Side-chain edits in a minibinder for an HxlR-type protein

The target is an HTH hxlR-type domain-containing protein, a member of a helix-turn-helix family. The site is largely helical, a stretch of hydrophobic side chains interspersed with charged ones, and a 68-residue minibinder meets it with two helices.

Target sequence: MLDDTAKPECTPQRLEQTRLVLDQIANKWSIMIMTRLADGPVRFNELRRLLGNITHKSLTEALRRLERHKLIRREVICSSPVAVQYEVTDLGRTLETPVTALVRWAEDHAGEMLDVQSSEEVEG

Starting binder: SMTTEELIERLRDFIRYLRNKGRFSRNDYLDAKRRGLRGEARVALALFAVFSLLKAEFQEALARLEAQ

This is the structural model for those sequences.
Amino acid sequence: MLDDTAKPECTPQRLEQTRLVLDQIANKWSIMIMTRLADGPVRFNELRRLLGNITHKSLTEALRRLERHKLIRREVICSSPVAVQYEVTDLGRTLETPVTALVRWAEDHAGEMLDVQSSEEVEG
Amino acid sequence: SMTTEELIERLRDFIRYLRNKGRFSRNDYLDAKRRGLRGEARVALALFAVFSLLKAEFQEALARLEAQ
């Protein structure tokens, strides 16, 4: 009846590494930023507008975090006035397919996990 | 080397982290849905699902460890 050895797979280091990865990828702003950049570079102010309720500080911090981990890059495109844009890197693009699949899966299946009622519909 | 009891404590903390992230994501979804913010709602729902499923996985792992 014992199925496996008593060796746990979870170490403190693995849990901490997993938490760090989740904080980079599995948060609302990181996923929304990556999704908005999928079709090409976007300027900071346009990205803020597309994301809606994000503050300037929160967007700046999210972009710096994604850039630090080489998932996006920042490009200066004009010096007068100064204009910058953000673009997904080759590494960041490797995450595009799995992130898109997750969002599509959740749209199809996660509603029942919430016990979401269909009595109030949101326009698409 | 870390003791089994220390690993259990770290795993419980991680489960609490996942539960909190799931709760925040659910609230984000409900708020976004009420406000008609479709993009935020899609992503928040996906995050709720991820954290809920991960929480269930690690709760099961914890139960196995505690049974040893």

All structures and changes in binding described here are computed, not measured at the bench. Each mutant is built on and compared with the best design so far, called the parent.

At the start, the binder's first helix runs along target Leu15, Arg19 and Leu22. Its second lies against target Ile31 and Met32 and the stretch from Leu102 to Leu114.

1. Q: Is L45V expected to enhance or reduce affinity? A: It is expected to do neither, so the parent stays. Leu45, in the binder's second helix, rests against target Ala106, Ala110 and Leu114. The shorter valine reaches only Ala110, and binder Leu47 and Phe51 also lose contacts. Some packing here is apparently dispensable.

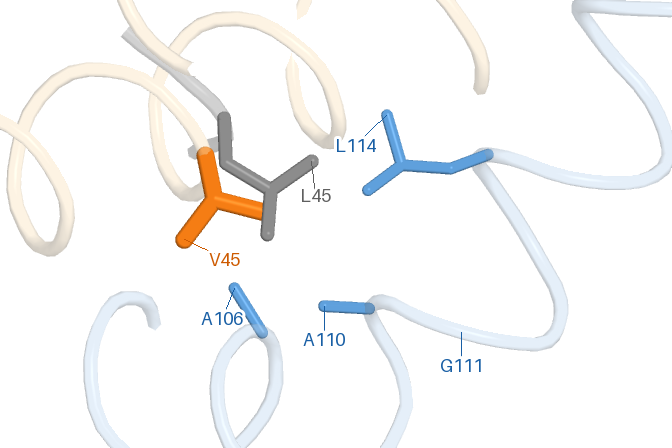
L45V beside target Ala106, Ala110 and Leu114, with the old side chain gray, the new one orange and target residues blue. Throughout, dashed lines are the polar contacts of just the one model drawn; the text counts only contacts that most of the models share.

2. Q: How does K21R compare with the parent? A: It probably outperforms it by a wide margin, and becomes the new parent. Lys21, in the binder's first helix, only grazes target Ala26 and Asn27. Arginine forms a salt bridge with target Asp23 and hydrogen-bonds to the backbone of Leu22 and Ala26. Its broad guanidinium group can donate in several directions at once, which likely suits this cluster of oxygen atoms.

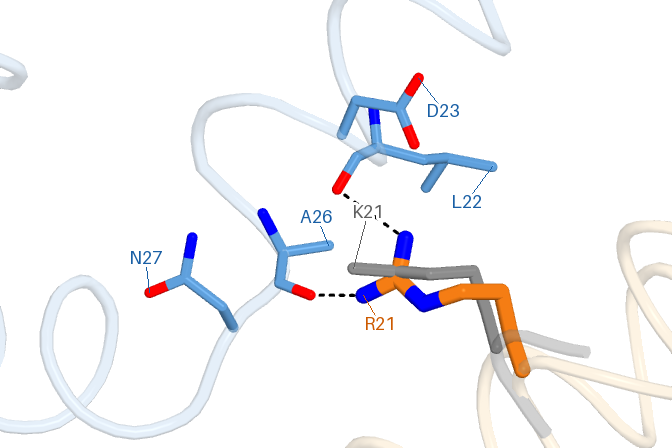
K21R with target Leu22, Asp23, Ala26 and Asn27.

3. Q: R10Q+R26L is predicted to bind better than the parent: agree or disagree? A: Disagree; it is modelled as about equal and is not kept. Binder position 10 touches target Pro12 as either arginine or glutamine. Binder Arg26 lies against target Gln117, whereas leucine just brushes Leu114. Neither first-helix arginine seems essential.

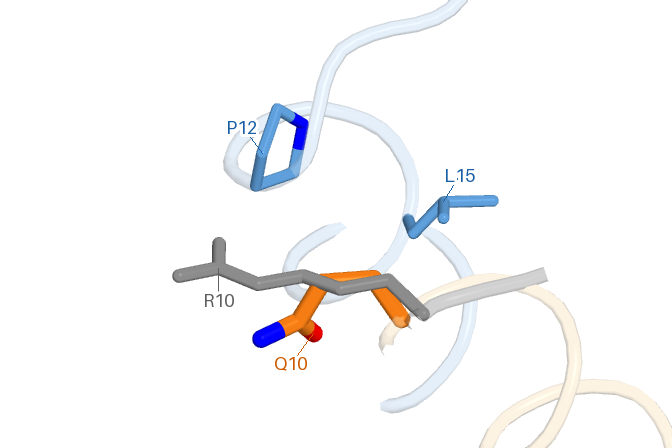
R10Q with target Pro12 and Leu15.

4. Q: Is R10Y+F48L expected to raise or lower affinity? A: Neither is expected, and the parent stands. Binder Tyr10 keeps the contact with target Pro12. In the second helix, Leu48 trades phenylalanine's contacts with target Met113 and Leu114 for Val116, and binder Tyr29 also shifts to Val116. The packing appears to rearrange without net benefit.

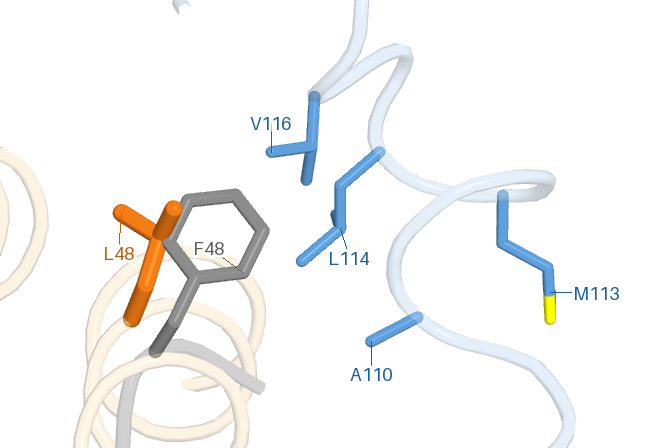
F48L with target Met113, Leu114 and Val116.

5. Q: How does D28E+F58Y measure up against the parent? A: It probably does better, and both edits carry forward. Binder Glu28 retains aspartate's salt bridge to target Lys28 and, being one carbon longer, also packs against that lysine. Binder Tyr58 stays on target Leu15 but gives up Cys10. Glutamate's reach is a plausible explanation, though neither edit is tested alone.

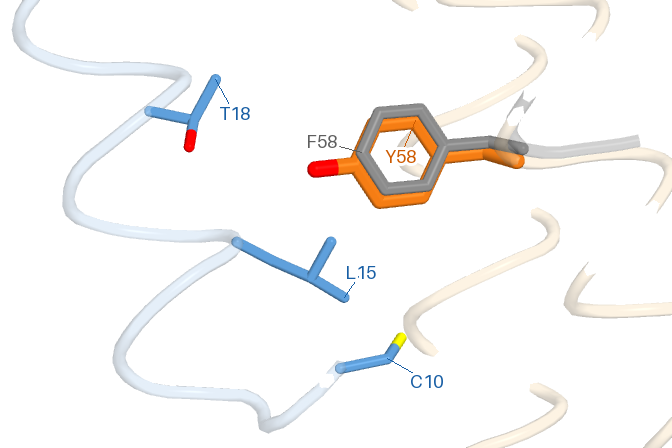
F58Y with target Cys10, Leu15 and Thr18.

6. Q: S52L makes a better predicted binder: agree or disagree? A: Disagree; the prediction is about level, so serine stays. Binder Ser52 lightly touches target Met113 and Gln117, while leucine finds no lasting partner. A salt bridge from binder Arg23 to target Glu121 also disappears. Extra hydrophobic bulk seems to have little to grip here.

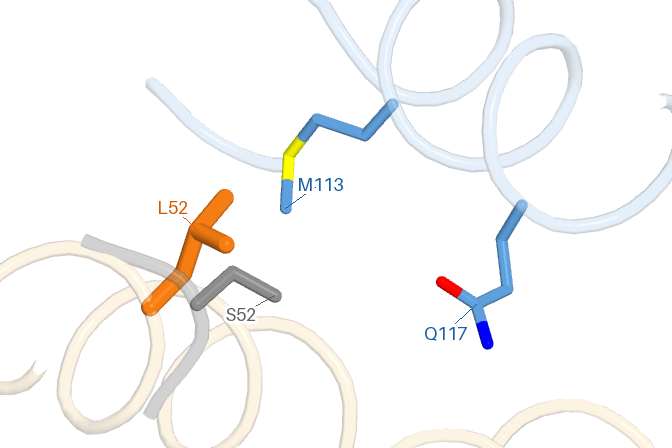
S52L with target Met113 and Gln117.

7. Q: Is F48Q+V50L expected to enhance or reduce affinity? A: It is expected to enhance it, and this mutant becomes the parent. Binder Gln48 keeps target Leu114 but drops phenylalanine's contacts with Met113 and Gln117. Binder Leu50 sits on target Leu102, as valine does, and binder Leu47 picks up target Ile31. The longer leucine may fill this hydrophobic patch more snugly, but the credit belongs to the pair.

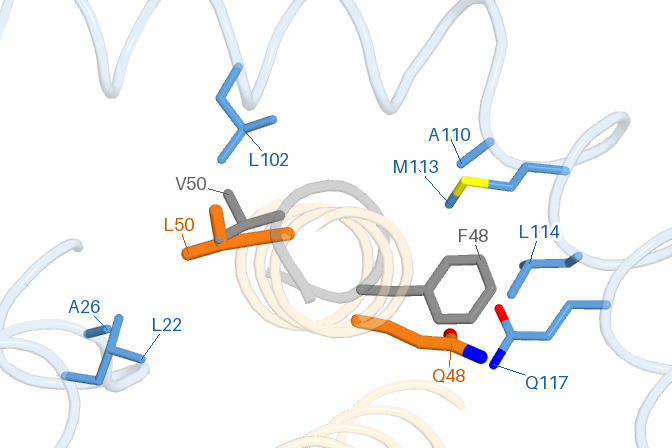
F48Q+V50L with target Leu102, Met113, Leu114 and Gln117.

8. Q: How does R19L+R21K fare against the parent? A: It probably underperforms, and is dropped. Binder Arg19 only skims target Gly124, and leucine there makes no stable contact. Binder Lys21 keeps the salt bridge to target Asp23 but loses the hydrogen bonds to the backbone of Leu22 and Ala26. That loss is the likelier cause, suggesting that charge alone is not enough.

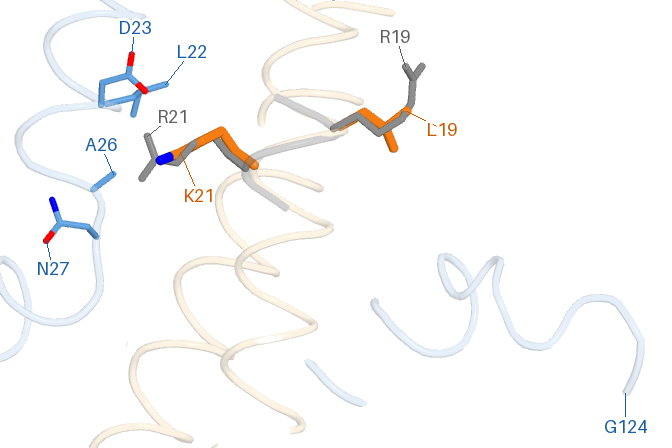
R19L+R21K with target Leu22, Asp23, Ala26 and Gly124.

9. Q: Y58L improves predicted binding: agree or disagree? A: Disagree; it is predicted to bind worse, so tyrosine remains. Tyr58, late in the binder's second helix, leans on target Leu15. Leucine loses that contact and scarcely reaches Cys10, while binder Leu7 comes off target Pro12. An aromatic ring may be needed to span the gap.

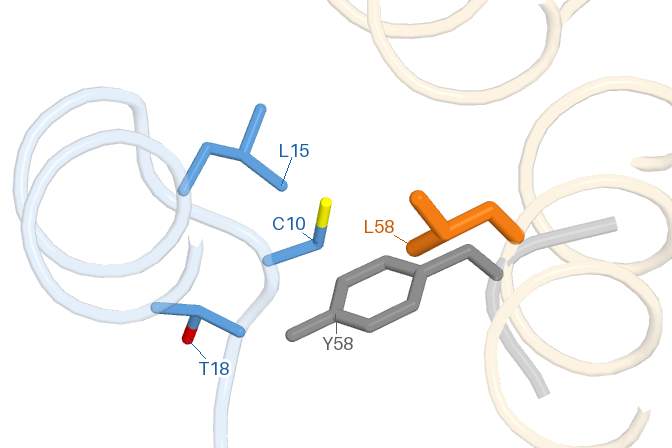
Y58L with target Cys10, Leu15 and Thr18.

10. Q: Is R21K alone expected to strengthen or weaken binding? A: It is expected to weaken it, and the parent keeps arginine. This time binder Lys21 makes neither the salt bridge nor the backbone hydrogen bonds, only glancing contact with target Leu22, Asp23 and Ala26. With binder position 19 untouched, the comparison isolates arginine's advantage at 21.

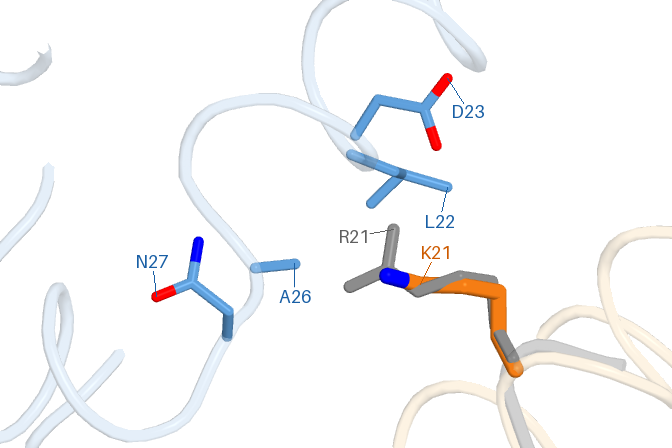
R21K with target Leu22, Asp23, Ala26 and Asn27.

11. Q: How does L45T compare with the parent? A: It probably matches it, and is not adopted. Binder Thr45 holds on to target Leu114 while losing leucine's contacts with Ala106 and Ala110. As with valine, a smaller branched side chain seems tolerated, even one carrying a hydroxyl.

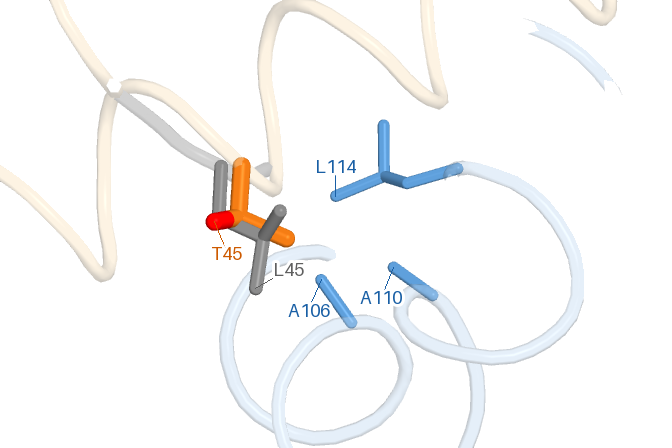
L45T with target Ala106, Ala110 and Leu114.

12. Q: L18A+E28Q is predicted to beat the parent: agree or disagree? A: Disagree; modelled binding is worse, and neither edit is kept. Alanine removes binder Leu18's faint contact with target Leu22. Neutral Gln28 cannot form the salt bridge to target Lys28 and hardly meets it. The lost charge pair is a natural suspect, although trimming Leu18 could also loosen the binder's own packing.

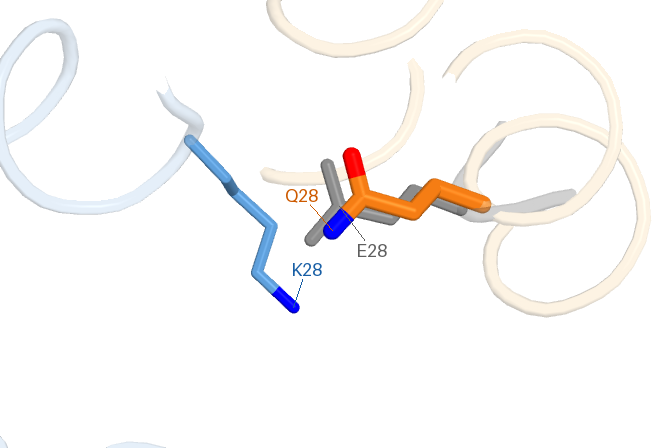
E28Q with target Lys28.

13. Q: Is R10N expected to raise or lower affinity? A: It is expected to do neither, leaving the parent in place. In this parent, binder Arg10 only grazes target Leu15. Asparagine settles against target Pro12, while binder Leu7 and Leu11 lose their contacts with Pro12 and Leu15, respectively. Position 10 again looks permissive.

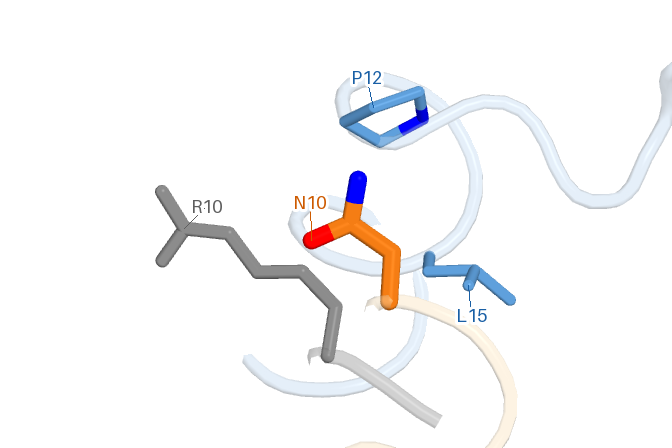
R10N with target Pro12 and Leu15.

14. Q: How does A46Y+S52Y fare against the parent? A: It probably falls far short, and is discarded. Binder Ala46 nestles against target Leu102 and Val103; tyrosine keeps both and reaches Ile31, which binder Leu47 loses. At binder position 52, serine's hydrogen bond to target Gln117 in this parent gives way to packing on Val116. A large ring may crowd the space that suits Ala46, but the lost hydrogen bond could matter too.

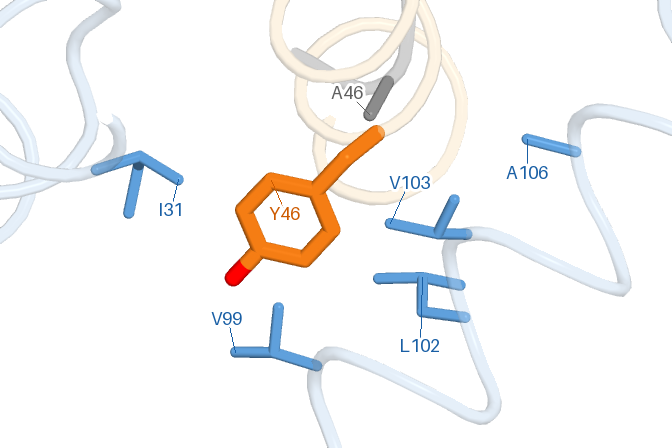
A46Y with target Ile31, Leu102 and Val103.

15. Q: Y17W+L45Y makes a better predicted binder: agree or disagree? A: Disagree; it is predicted to bind worse and is set aside. Binder Trp17 still covers target Arg19, Leu22 and Asp23, but lacks tyrosine's hydrogen bond to Asp23. Binder Tyr45 swaps target Leu114 for Met113 and hydrogen-bonds to the backbone of Ala110. Binder Arg21 also loses its bond to target Leu22, so a disturbed polar network may be responsible, though either edit could contribute.

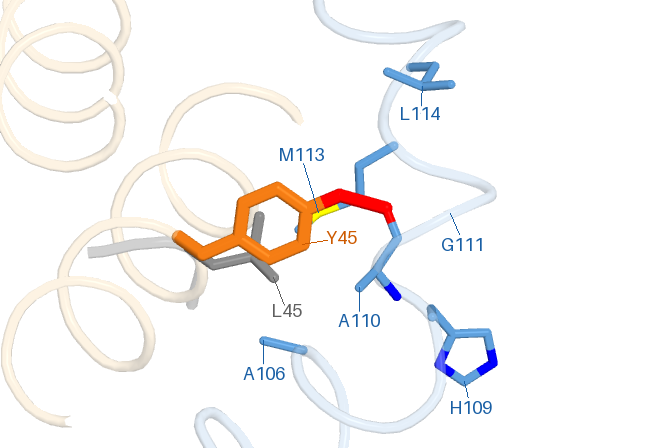
L45Y with target Ala106, Ala110, Met113 and Leu114.

16. Q: Is L45A+F51Y expected to enhance or reduce affinity? A: It is expected to reduce it, so the parent stays. Binder Ala45 loses target Leu114 and barely reaches Ala106 and Ala110. Binder Tyr51 preserves the packing on target Leu22 and adds a hydrogen bond to the backbone of Ala26. Alanine may be too small, or burying the new hydroxyl may cost more than its bond returns.

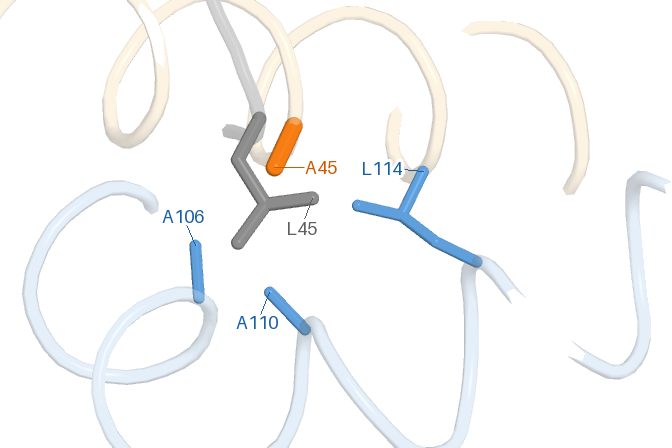
L45A with target Ala106, Ala110 and Leu114.

17. Q: How does E28W+L45V compare with the parent? A: It probably underperforms by a wide margin, and is not kept. Binder Trp28 lies against target Lys28 without a salt bridge, and binder Val43 loses target Lys28 and Met32. Binder Val45 only skims target Ala106 and Met113. Since L45V alone is neutral in an earlier parent, the bulky, uncharged tryptophan is the likelier cause, although the edits may compound each other.

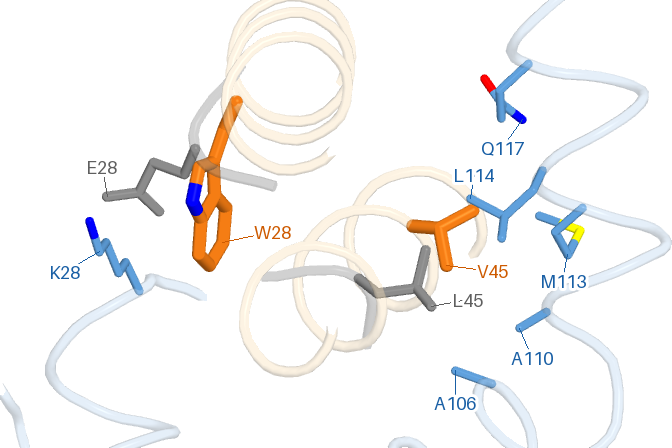
E28W+L45V with target Lys28, Ala106, Ala110, Met113 and Leu114.

The best design overall is mutant 7, which carries K21R+D28E+F48Q+V50L+F58Y. It is predicted to bind far better than the start, with a confidently modelled interface.

Final binder: SMTTEELIERLRDFIRYLRNRGRFSRNEYLDAKRRGLRGEARVALALQALFSLLKAEYQEALARLEAQ

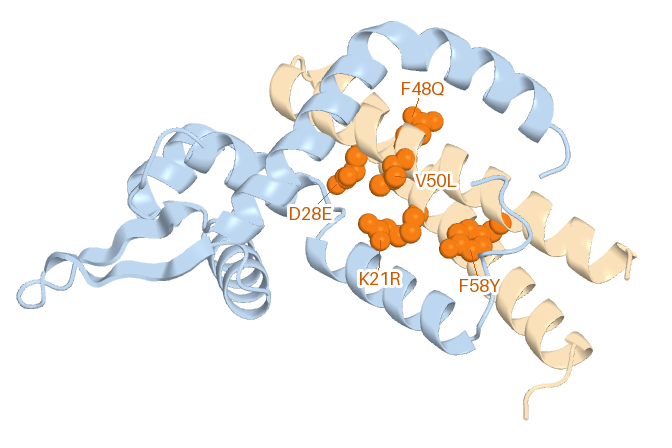
The final complex, with the target pale blue, the binder pale orange and side chains that differ from the start as orange spheres.

What does this target want from a binder? The predictions favor two polar anchors on the binder's first helix. The best supported is arginine at 21, which engages target Asp23 and the nearby backbone, alongside a hydrogen bond from binder Tyr17. The other, inferred from paired edits, is glutamate at 28 facing target Lys28.

Along the binder's second helix, they favor side chains sized to fit: an aromatic at 58 against target Leu15 and, again judging from paired edits, alanine at 46 and leucine at 50 against target Leu102, with glutamine at 48. Binder position 10 tolerates varied chemistry, and position 45 accepts leucine, valine or threonine.

The predictions argue against lysine at binder position 21 and leucine at 58. They also disfavor the combinations that remove the charge at 28, put tyrosines at 46 and 52, or pair a very large or very small residue at 45 with an altered ring at 17 or 51.